# Side-chain recognition in a minibinder for a DUF7222 domain protein

The target is a DUF7222 domain-containing protein from Terasakiella brassicae, and the sequence used here may represent just one domain of it.

Target sequence: MTTATEQSRLITVLDDIIQNDPHSMKAHIAQIIMDHDAPENYLSNILNYGCVCGCVPEMIYYSDTHAFYDQYYYEIEELRQSFEEEIGCAIEVQYDLKNFFAWFAFEHTAYQIANEAELDF

The site is built from helices and loops. It includes the target's hydrophobic Phe83, Ile87, Ile91, Leu97, Phe100 and Phe104, the acids Glu86, Glu92 and Glu107, the ring of Tyr111, and a stretch from Leu47 to Cys53. The binder has 85 residues.

Starting binder: MPDVRNLTEEQIEEIVEKALRIAKKKGAREARRAKRLVALVAFGAGLSLERKVEIYSRVAEELTKNTGSKYRVEVYEDGSVFIRR

Predicted structure:
Amino acid sequence: MTTATEQSRLITVLDDIIQNDPHSMKAHIAQIIMDHDAPENYLSNILNYGCVCGCVPEMIYYSDTHAFYDQYYYEIEELRQSFEEEIGCAIEVQYDLKNFFAWFAFEHTAYQIANEAELDF
Amino acid sequence: MPDVRNLTEEQIEEIVEKALRIAKKKGAREARRAKRLVALVAFGAGLSLERKVEIYSRVAEELTKNTGSKYRVEVYEDGSVFIRR
């Protein structure tokens, strides 16, 4: 469970990310987490259930994930290529897979943030 | 390397079995990795909804057994399928 000190550490990490590179995908995701009523619970839900549990409304709805994918195309493409290497097969992104890779990028970034905040979910 | 859309049924099952082995391990990282592998195969290979649900259900059962939390498969109107705790 998250303590008051751990929540303060998370907010500090999120704020640092947003200030360092405000136009990045990571900063955008950090802002979404920070704006939530309970950021640490939100982050925990993302990491335990993935974006499929409805913890990221912008990522659940088809139009929102496509816009996110298009906005951060190059950053997400780097993650997709790494994923291709992990599984050993090529993946051609079509409309149906934009949701998957937007979700994957969000979850991967959330994991990075949790690590930086020293949160163990 | 082969395109995910051209995987044979044997290759698909190999990836599913990998996800099941990962799902037997404890930890949120392993659960996410297992879910990610089956989502890729199910959507990337263009499997039918019935086949997607079957594959996801196998992984959800393993995650439920190994974590003590109930994981279930949710199907949405747009054809999306997810594993949810």
């Amino acid at each position: 469970m998250t303590t008051a000190t751990e929540q303060s550490r998370l907010i500090t990490v999120l704020d640092d990310i947003i200030q360092n590179d405000p136009h990045s995908m990571k900063a955008h995701i950090a802002q979404i987490i920070m704006d939530h009523d309970a950021p640490e619970n939100y982050l925990s839900n993302i990491l335990n259930y993935g974006c499929v549990c409805g913890c990221v409304p912008e990522m659940i709805y088809y139009s929102d994930t496509h816009a996110f994918y298009d906005q951060y195309y190059y950053e997400i493409e780097e993650l997709r290529q790494s994923f291709e290497e992990e599984i050993g097969c090529a993946i051609e992104v079509q409309y149906d897979l934009k949701n998957f890779f937007a979700w994957f990028a969000f979850e991967h970034t959330a994991y990075q943030i949790a690590n930086e905040a020293e949160l163990d979910f | 390397m082969p395109d995910v859309r051209n995987l044979t049924e044997e290759q698909i099952e190999e990836i599913v079995e990998k996800a099941l082995r990962i799902a037997k391990k404890k930890g949120a990282r392993e659960a996410r990795r297992a879910k990610r592998l089956v989502a890729l195969v199910a959507f990337g290979a263009g499997l039918s909804l019935e086949r997607k649900v079957e594959i996801y259900s196998r992984v959800a059962e393993e995650l439920t057994k190994n974590t003590g939390s109930k994981y279930r498969v949710e199907v949405y109107e747009d054809g999306s399928v997810f594993i949810r705790r």

Initially, the binder's N-terminal loop runs along target residues 88 to 92, while its second helix presents Arg32, Arg33, Arg36 and Leu40 to the site. Each variant is made from, and compared with, the working design, the highest-ranked sequence at that point. All structures and binding effects described here are predicted by computation, and none has been measured.

## V4Y, R32G and L40E

The variant combining V4Y, R32G and L40E is predicted to bind worse than the starting design. In the starting binder, loop residue Val4 rests against the target's Cys89 and Ile91, Arg32 hydrogen-bonds to the backbone of target Leu47, and Leu40 sits among the target's Phe83, Ile87, Ile91 and Phe100. The variant cannot be placed reliably, so its contacts are unknown. A carboxylate among hydrophobic residues is a plausible liability, but the bulkier tyrosine or the lost arginine could also contribute.

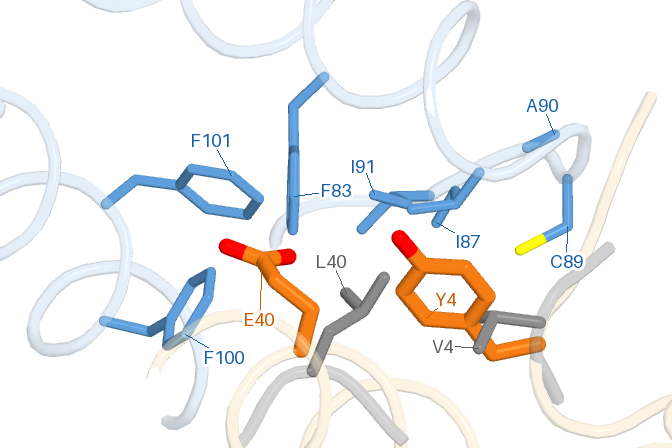
L40E and V4Y laid onto the earlier pose near target Phe83, Cys89, Ile91 and Phe100, with old side chains gray, new ones orange and target residues blue. Here and below, any dashes link polar atoms that lie close in one sampled model; the discussion ignores those that don't recur across predictions.

## E74Y

E74Y leaves predicted affinity essentially unchanged. Position 74, on the binder's first strand, makes no lasting contact with the target as either glutamate or tyrosine. The pose shifts, with binder Leu37 gaining contact with target Ile87 and binder Leu40 losing it, among other exchanges that bring no net advantage. The starting sequence remains the working design.

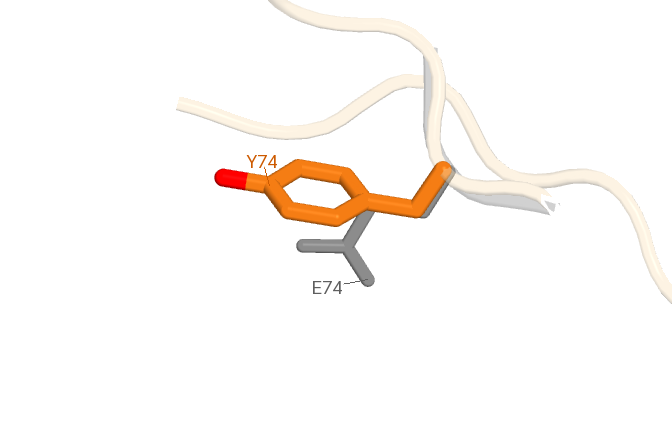
E74Y, with the old binder laid onto the new pose and no target residue close enough to be drawn.

## K24R, R32N and L40I

Together, K24R, R32N and L40I are expected to enhance affinity greatly. Position 24, in the binder's first helix, stays clear of the target. On the second helix, Asn32 keeps the hydrogen bond that arginine made to the backbone of target Leu47 and adds one to target Tyr111, as suits a compact amide able to both donate and accept.

Binder Ile40 retains the target's Phe83, Ile91 and Phe100 and reaches Leu97 and Phe101, while binder Leu37 takes over the contact with target Ile87. Binder Arg36 loses its salt bridge to target Glu86. Both interface substitutions are plausible sources of the gain, though neither is isolated. All three substitutions enter the working design.

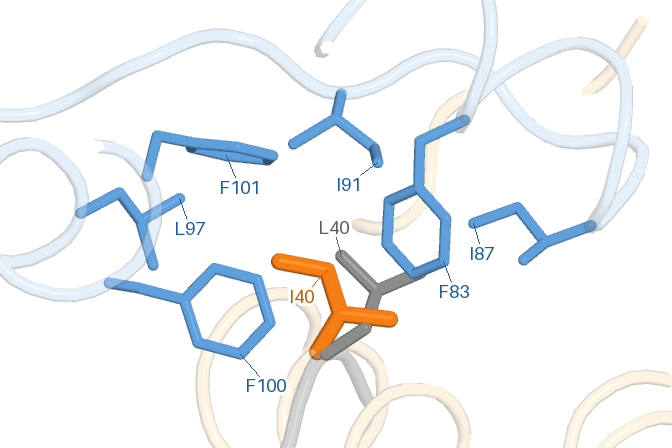
L40I among the target's Phe83, Ile87, Ile91, Leu97, Phe100 and Phe101.

## R33K

With R33K, the calculation shows no clear preference. Arg33, on the binder's second helix, forms a salt bridge with target Glu86, which lysine only grazes. Binder Asn32 meanwhile gains contact with target Glu107. The salt bridge seems dispensable when a long, positive side chain remains, but the working design keeps arginine.

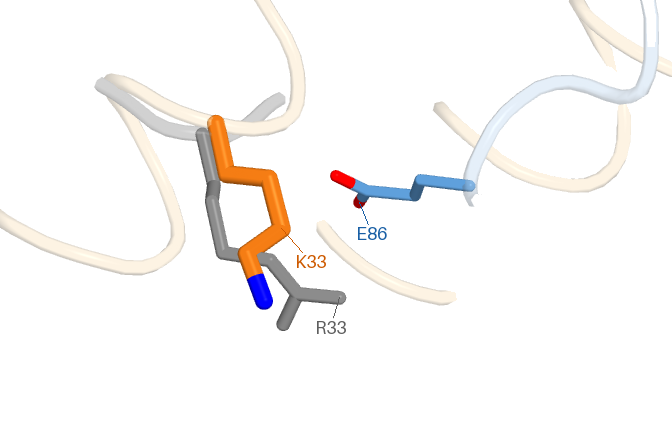
R33K beside the target's Glu86.

## I15M, R33Y and F82E

Predicted affinity is lower with I15M, R33Y and F82E. In the binder's first helix, Met15 settles against the target's Ile87 and Cys89, which isoleucine only brushed. Tyr33 replaces the salt bridge to target Glu86 with a hydrogen bond and touches the target's Phe83 and Phe104. On the second strand, Glu82 meets target Val52, whereas phenylalanine lay against Cys53 and Gly54.

The added packing may be outweighed by losing a positive charge and introducing a negative one near an acidic target. The individual effects cannot be separated, and none of the substitutions is kept.

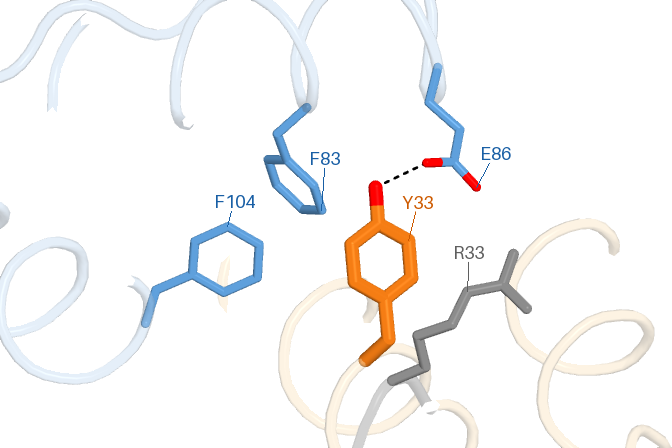
R33Y with the target's Phe83, Glu86 and Phe104.

## R33G

R33G is strongly disfavored by the calculation. Glycine loses the salt bridge to target Glu86, and the neighboring binder Asn32 loses its hydrogen bonds to the target's Leu47 backbone and Tyr111. Since lysine was tolerated with little contact, the missing bridge alone is an unlikely explanation. Glycine also removes the charge and tends to destabilize helices, which may unsettle this part of the interface.

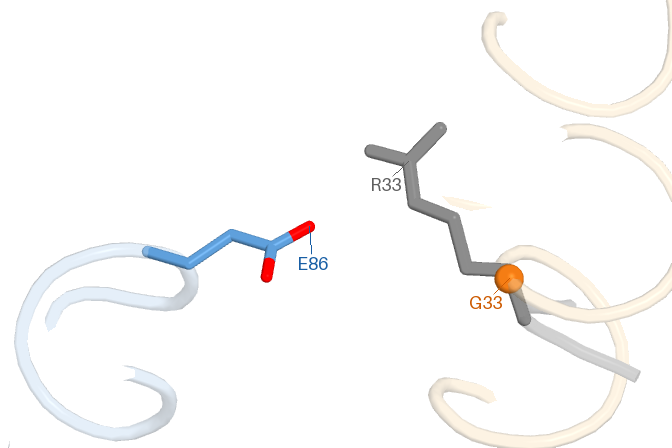
R33G and the target's Glu86.

## K35N, I40L and Y56M

The combination of K35N, I40L and Y56M is far inferior by the score. On the binder's second helix, Lys35 donates a hydrogen bond to the backbone of target Asn48, while the shorter asparagine makes no stable contact. Leucine at position 40 keeps the target's Phe83, Phe100 and Phe101 but loses Ile91 and Leu97. Position 56, in the third helix, has no persistent contact before or after.

Binder Asn32 also loses its bond to the backbone of target Leu47. The result is consistent with a preference for isoleucine at 40, although the loss of Lys35 could matter as much. The working design is unchanged.

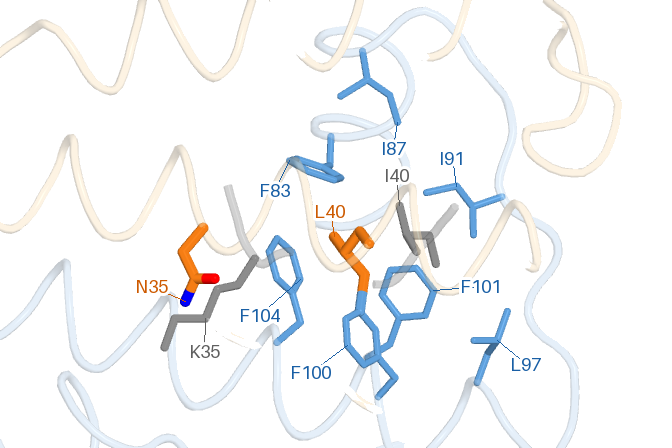
I40L and K35N, shown with the target's Phe83, Ile91, Leu97, Phe100 and Phe101.

## N32D, I83M and R84K

N32D, I83M and R84K are expected to reduce affinity, and are not retained. The pose shifts, and binder Asp32 hydrogen-bonds to target His108 instead of the Leu47 backbone and Tyr111, though it still touches that ring. Aspartate resembles asparagine in shape but cannot donate to a backbone carbonyl, a likely disadvantage here. On the binder's second strand, Met83 loses isoleucine's faint contact with target Tyr49, while Lys84 keeps arginine's contact with that tyrosine and adds a hydrogen bond.

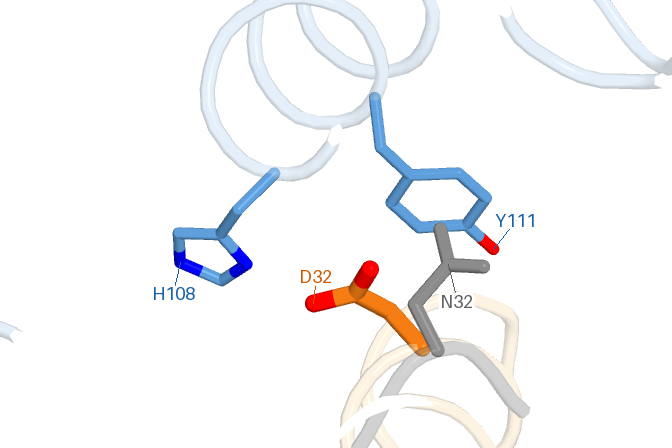
N32D near the target's His108 and Tyr111, with the old binder laid onto the new pose.

## I40D

The I40D variant is predicted to bind much worse. Binder Ile40 is surrounded by the target's Phe83, Ile91, Leu97, Phe100 and Phe101, and with aspartate the binding mode becomes uncertain. A carboxylate in this pocket would shed water without gaining a charged partner. This single substitution supports the suspicion raised by L40E that the pocket disfavors acids.

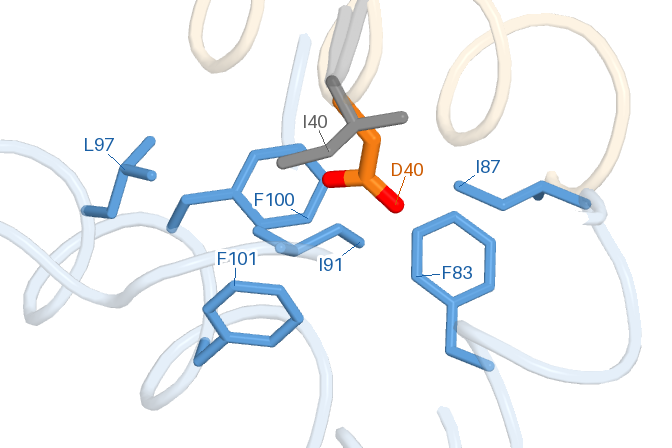
I40D laid onto the earlier pose, among the target's Phe83, Ile91, Leu97, Phe100 and Phe101.

## R36K

The calculation disfavors R36K. In the working design, Arg36 on the second helix lies against the target's Phe83 and Phe104 and forms a salt bridge with Glu107. Lysine still touches Phe104 and Glu107 but loses the bridge and the Phe83 contact, and binder Asn32 loses its bond to target Tyr111. Charge alone appears insufficient: arginine's flat, far-reaching guanidinium probably serves the aromatic rings and the acid at once.

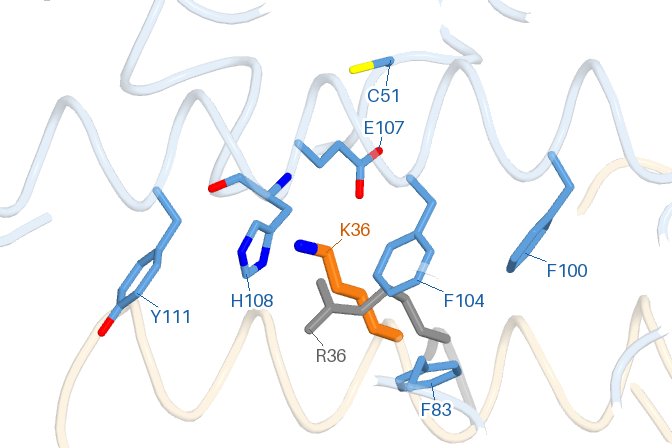
R36K near the target's Phe83, Phe104, Glu107 and Tyr111.

## A28N

Predicted affinity is higher with A28N. Ala28, early in the binder's second helix, only skims the target's Leu47, Asn48, Tyr111 and Phe121. Asparagine reaches target Asn48, resting against it and forming a hydrogen bond, and binder Arg36 gains contact with target Val52. The gain probably comes from giving a polar target residue a matching partner. Asn28 joins the working design.

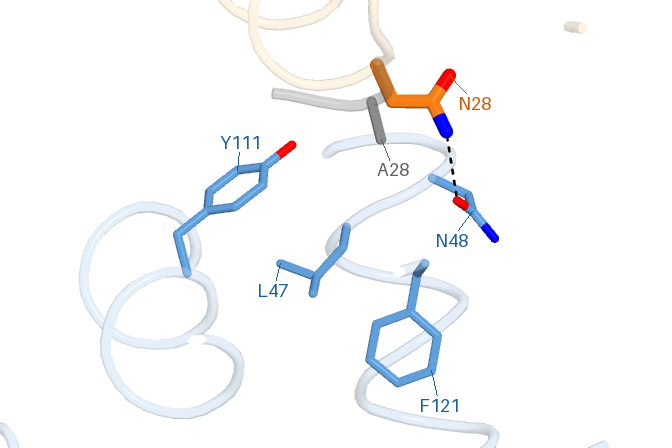
A28N with the target's Leu47, Asn48, Tyr111 and Phe121.

## F43I, A45V and G46D

The variant carrying F43I, A45V and G46D is superior by the score. Late in the binder's second helix, Ile43 keeps phenylalanine's contacts with the target's Asp96 and Leu97 and adds Phe100, suggesting that the smaller, branched side chain fits this edge of the pocket better. Binder Arg36 loses its contact with target Val52.

Position 45 in the helix and position 46 in the following loop make no sustained target contact in either form, although indirect effects cannot be excluded. All three substitutions are carried forward.

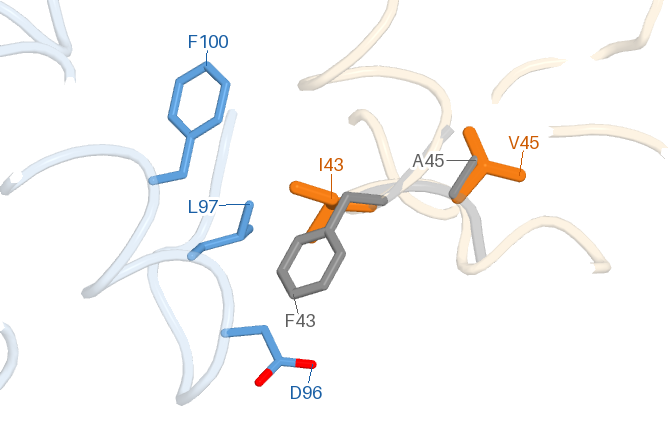
F43I and A45V, shown with the target's Asp96, Leu97 and Phe100.

## D3I, L7F and K35R

D3I, L7F and K35R are expected to reduce affinity sharply. In the binder's N-terminal loop, Ile3 touches target Glu92 and removes the like-charge pairing that aspartate made with it. Phe7 extends leucine's contact with target Cys89 to Ile87 and Ile91. Arg35 preserves what Lys35 now does, bonding to the backbone of target Tyr49 and touching Cys53.

These local changes do not explain the decline. Elsewhere, binder Val4 loses target Ile91, binder Ile40 loses target Ile87, and binder Tyr56 loses target Cys53, so the larger side chains may displace useful packing. The variant is set aside.

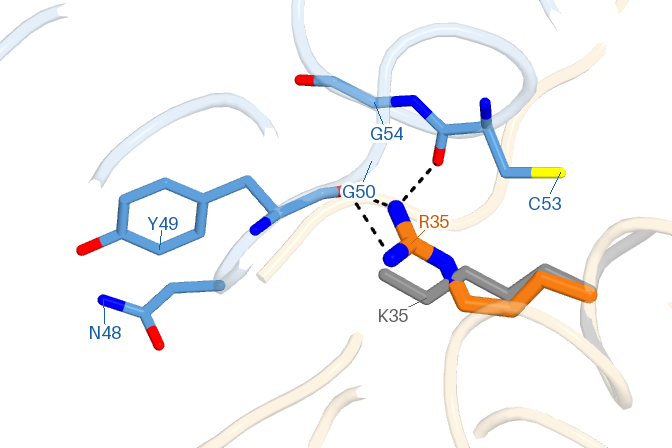
K35R beside the target's Asn48, Tyr49, Gly50, Cys53 and Gly54.

## N32T

Predicted affinity is much lower with N32T. Threonine keeps the hydrogen bond to target Tyr111 but loses the one to the Leu47 backbone. Binder Lys35 also loses its bond to the backbone of target Tyr49, and binder Asn28 gives up packing against target Asn48 while gaining bonds to the target's Tyr111 and Phe121. Threonine, short and β-branched, seems unable to bridge both of asparagine's partners, and the surrounding polar network rearranges.

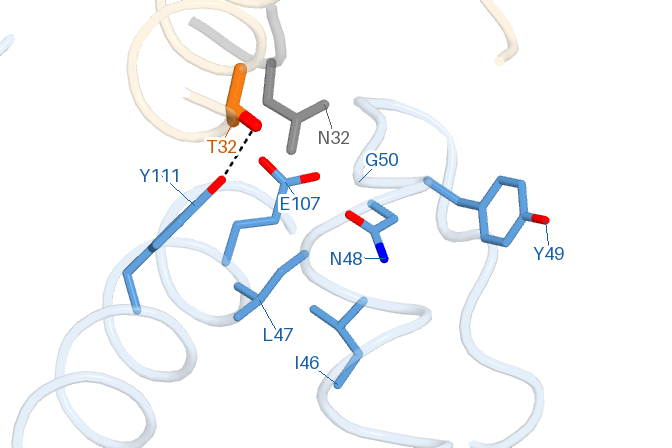
N32T with the target's Leu47, Asn48, Tyr49 and Tyr111.

## V4I

V4I is about neutral by the score. Like valine, isoleucine in the binder's N-terminal loop lies against the target's Cys89 and Ile91 and keeps the main-chain hydrogen bond with Ala90. Binder Ile40 gains contact with target Phe101, without evident benefit. The extra carbon is apparently tolerated but unnecessary, and Val4 stays.

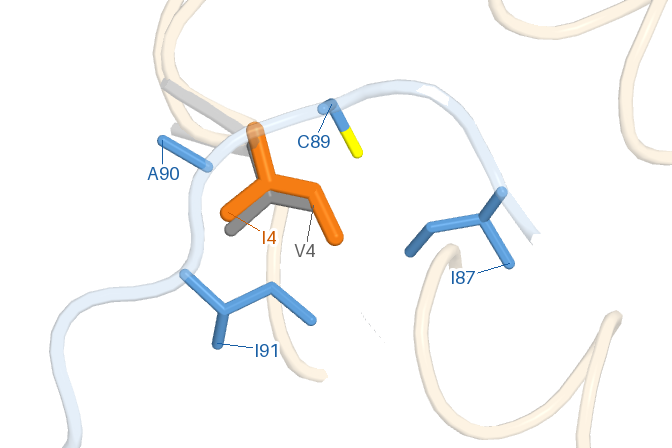
V4I next to the target's Ile87, Cys89, Ala90 and Ile91.

## P2V, N32R and L37F

With P2V, N32R and L37F, the binder is predicted to bind worse. Its Val2 retains proline's main-chain bond with target Ala90. Arg32 keeps the bond to the target's Leu47 backbone and gains a salt bridge with Glu107, but loses the bond to Tyr111. On the same helix, Phe37 adds target Glu86 to leucine's contacts with Phe83 and Ile87.

Binder Asn28 no longer rests against target Asn48, nor binder Ile40 against target Ile87. The larger residues may crowd their neighbors, though none is tested alone, and the working design stands.

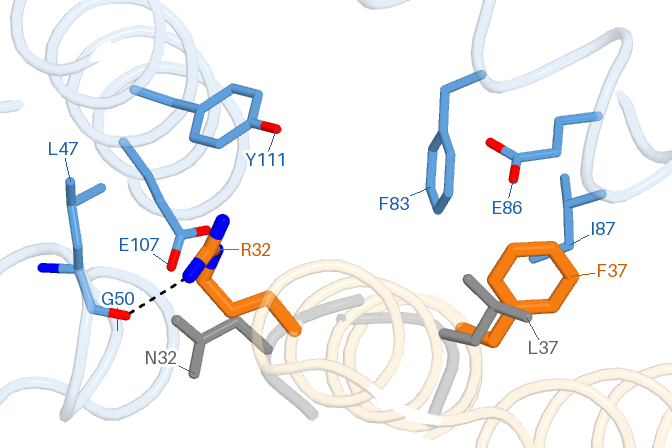
N32R and L37F with the target's Leu47, Phe83, Glu86, Ile87, Glu107 and Tyr111.

## The final design

The best design overall is the one reached with F43I, A45V and G46D, which also carries K24R, A28N, R32N and L40I. It is far superior to the start by the score, and its interface is predicted with confidence.

Final binder: MPDVRNLTEEQIEEIVEKALRIARKKGNREANRAKRLVAIVAIGVDLSLERKVEIYSRVAEELTKNTGSKYRVEVYEDGSVFIRR

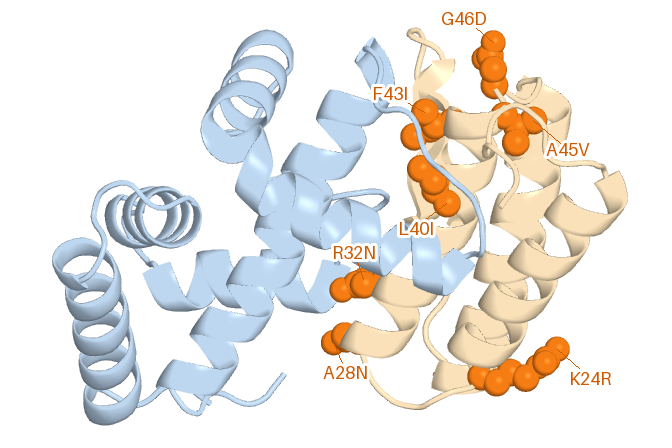
The final complex, with the target pale blue, the binder pale orange and side chains that differ from the start as orange spheres.

## What the target asks of a binder

The predictions favor an interface centered on the binder's second helix. At one end, aliphatic side chains, Leu37, Ile40 and Ile43, cover the target's hydrophobic surface around Phe83, Ile87, Ile91, Leu97 and Phe100. At the other, Asn28 pairs with target Asn48, and Asn32 bridges the target's Leu47 backbone and Tyr111.

Between them, the calculation prefers arginine at binder position 36, against the target's aromatic rings and Glu107, and accepts arginine or lysine at 33, near Glu86. Binder Lys35 bonds to the backbone of target Tyr49. The N-terminal loop adds main-chain bonds to target Ala90, with valine or isoleucine serving at position 4.

The clearest things to avoid are an acid at 40, glycine at 33, threonine at 32 and lysine at 36. Added bulk also calls for caution, since several variants make new contacts yet have lower predicted affinity.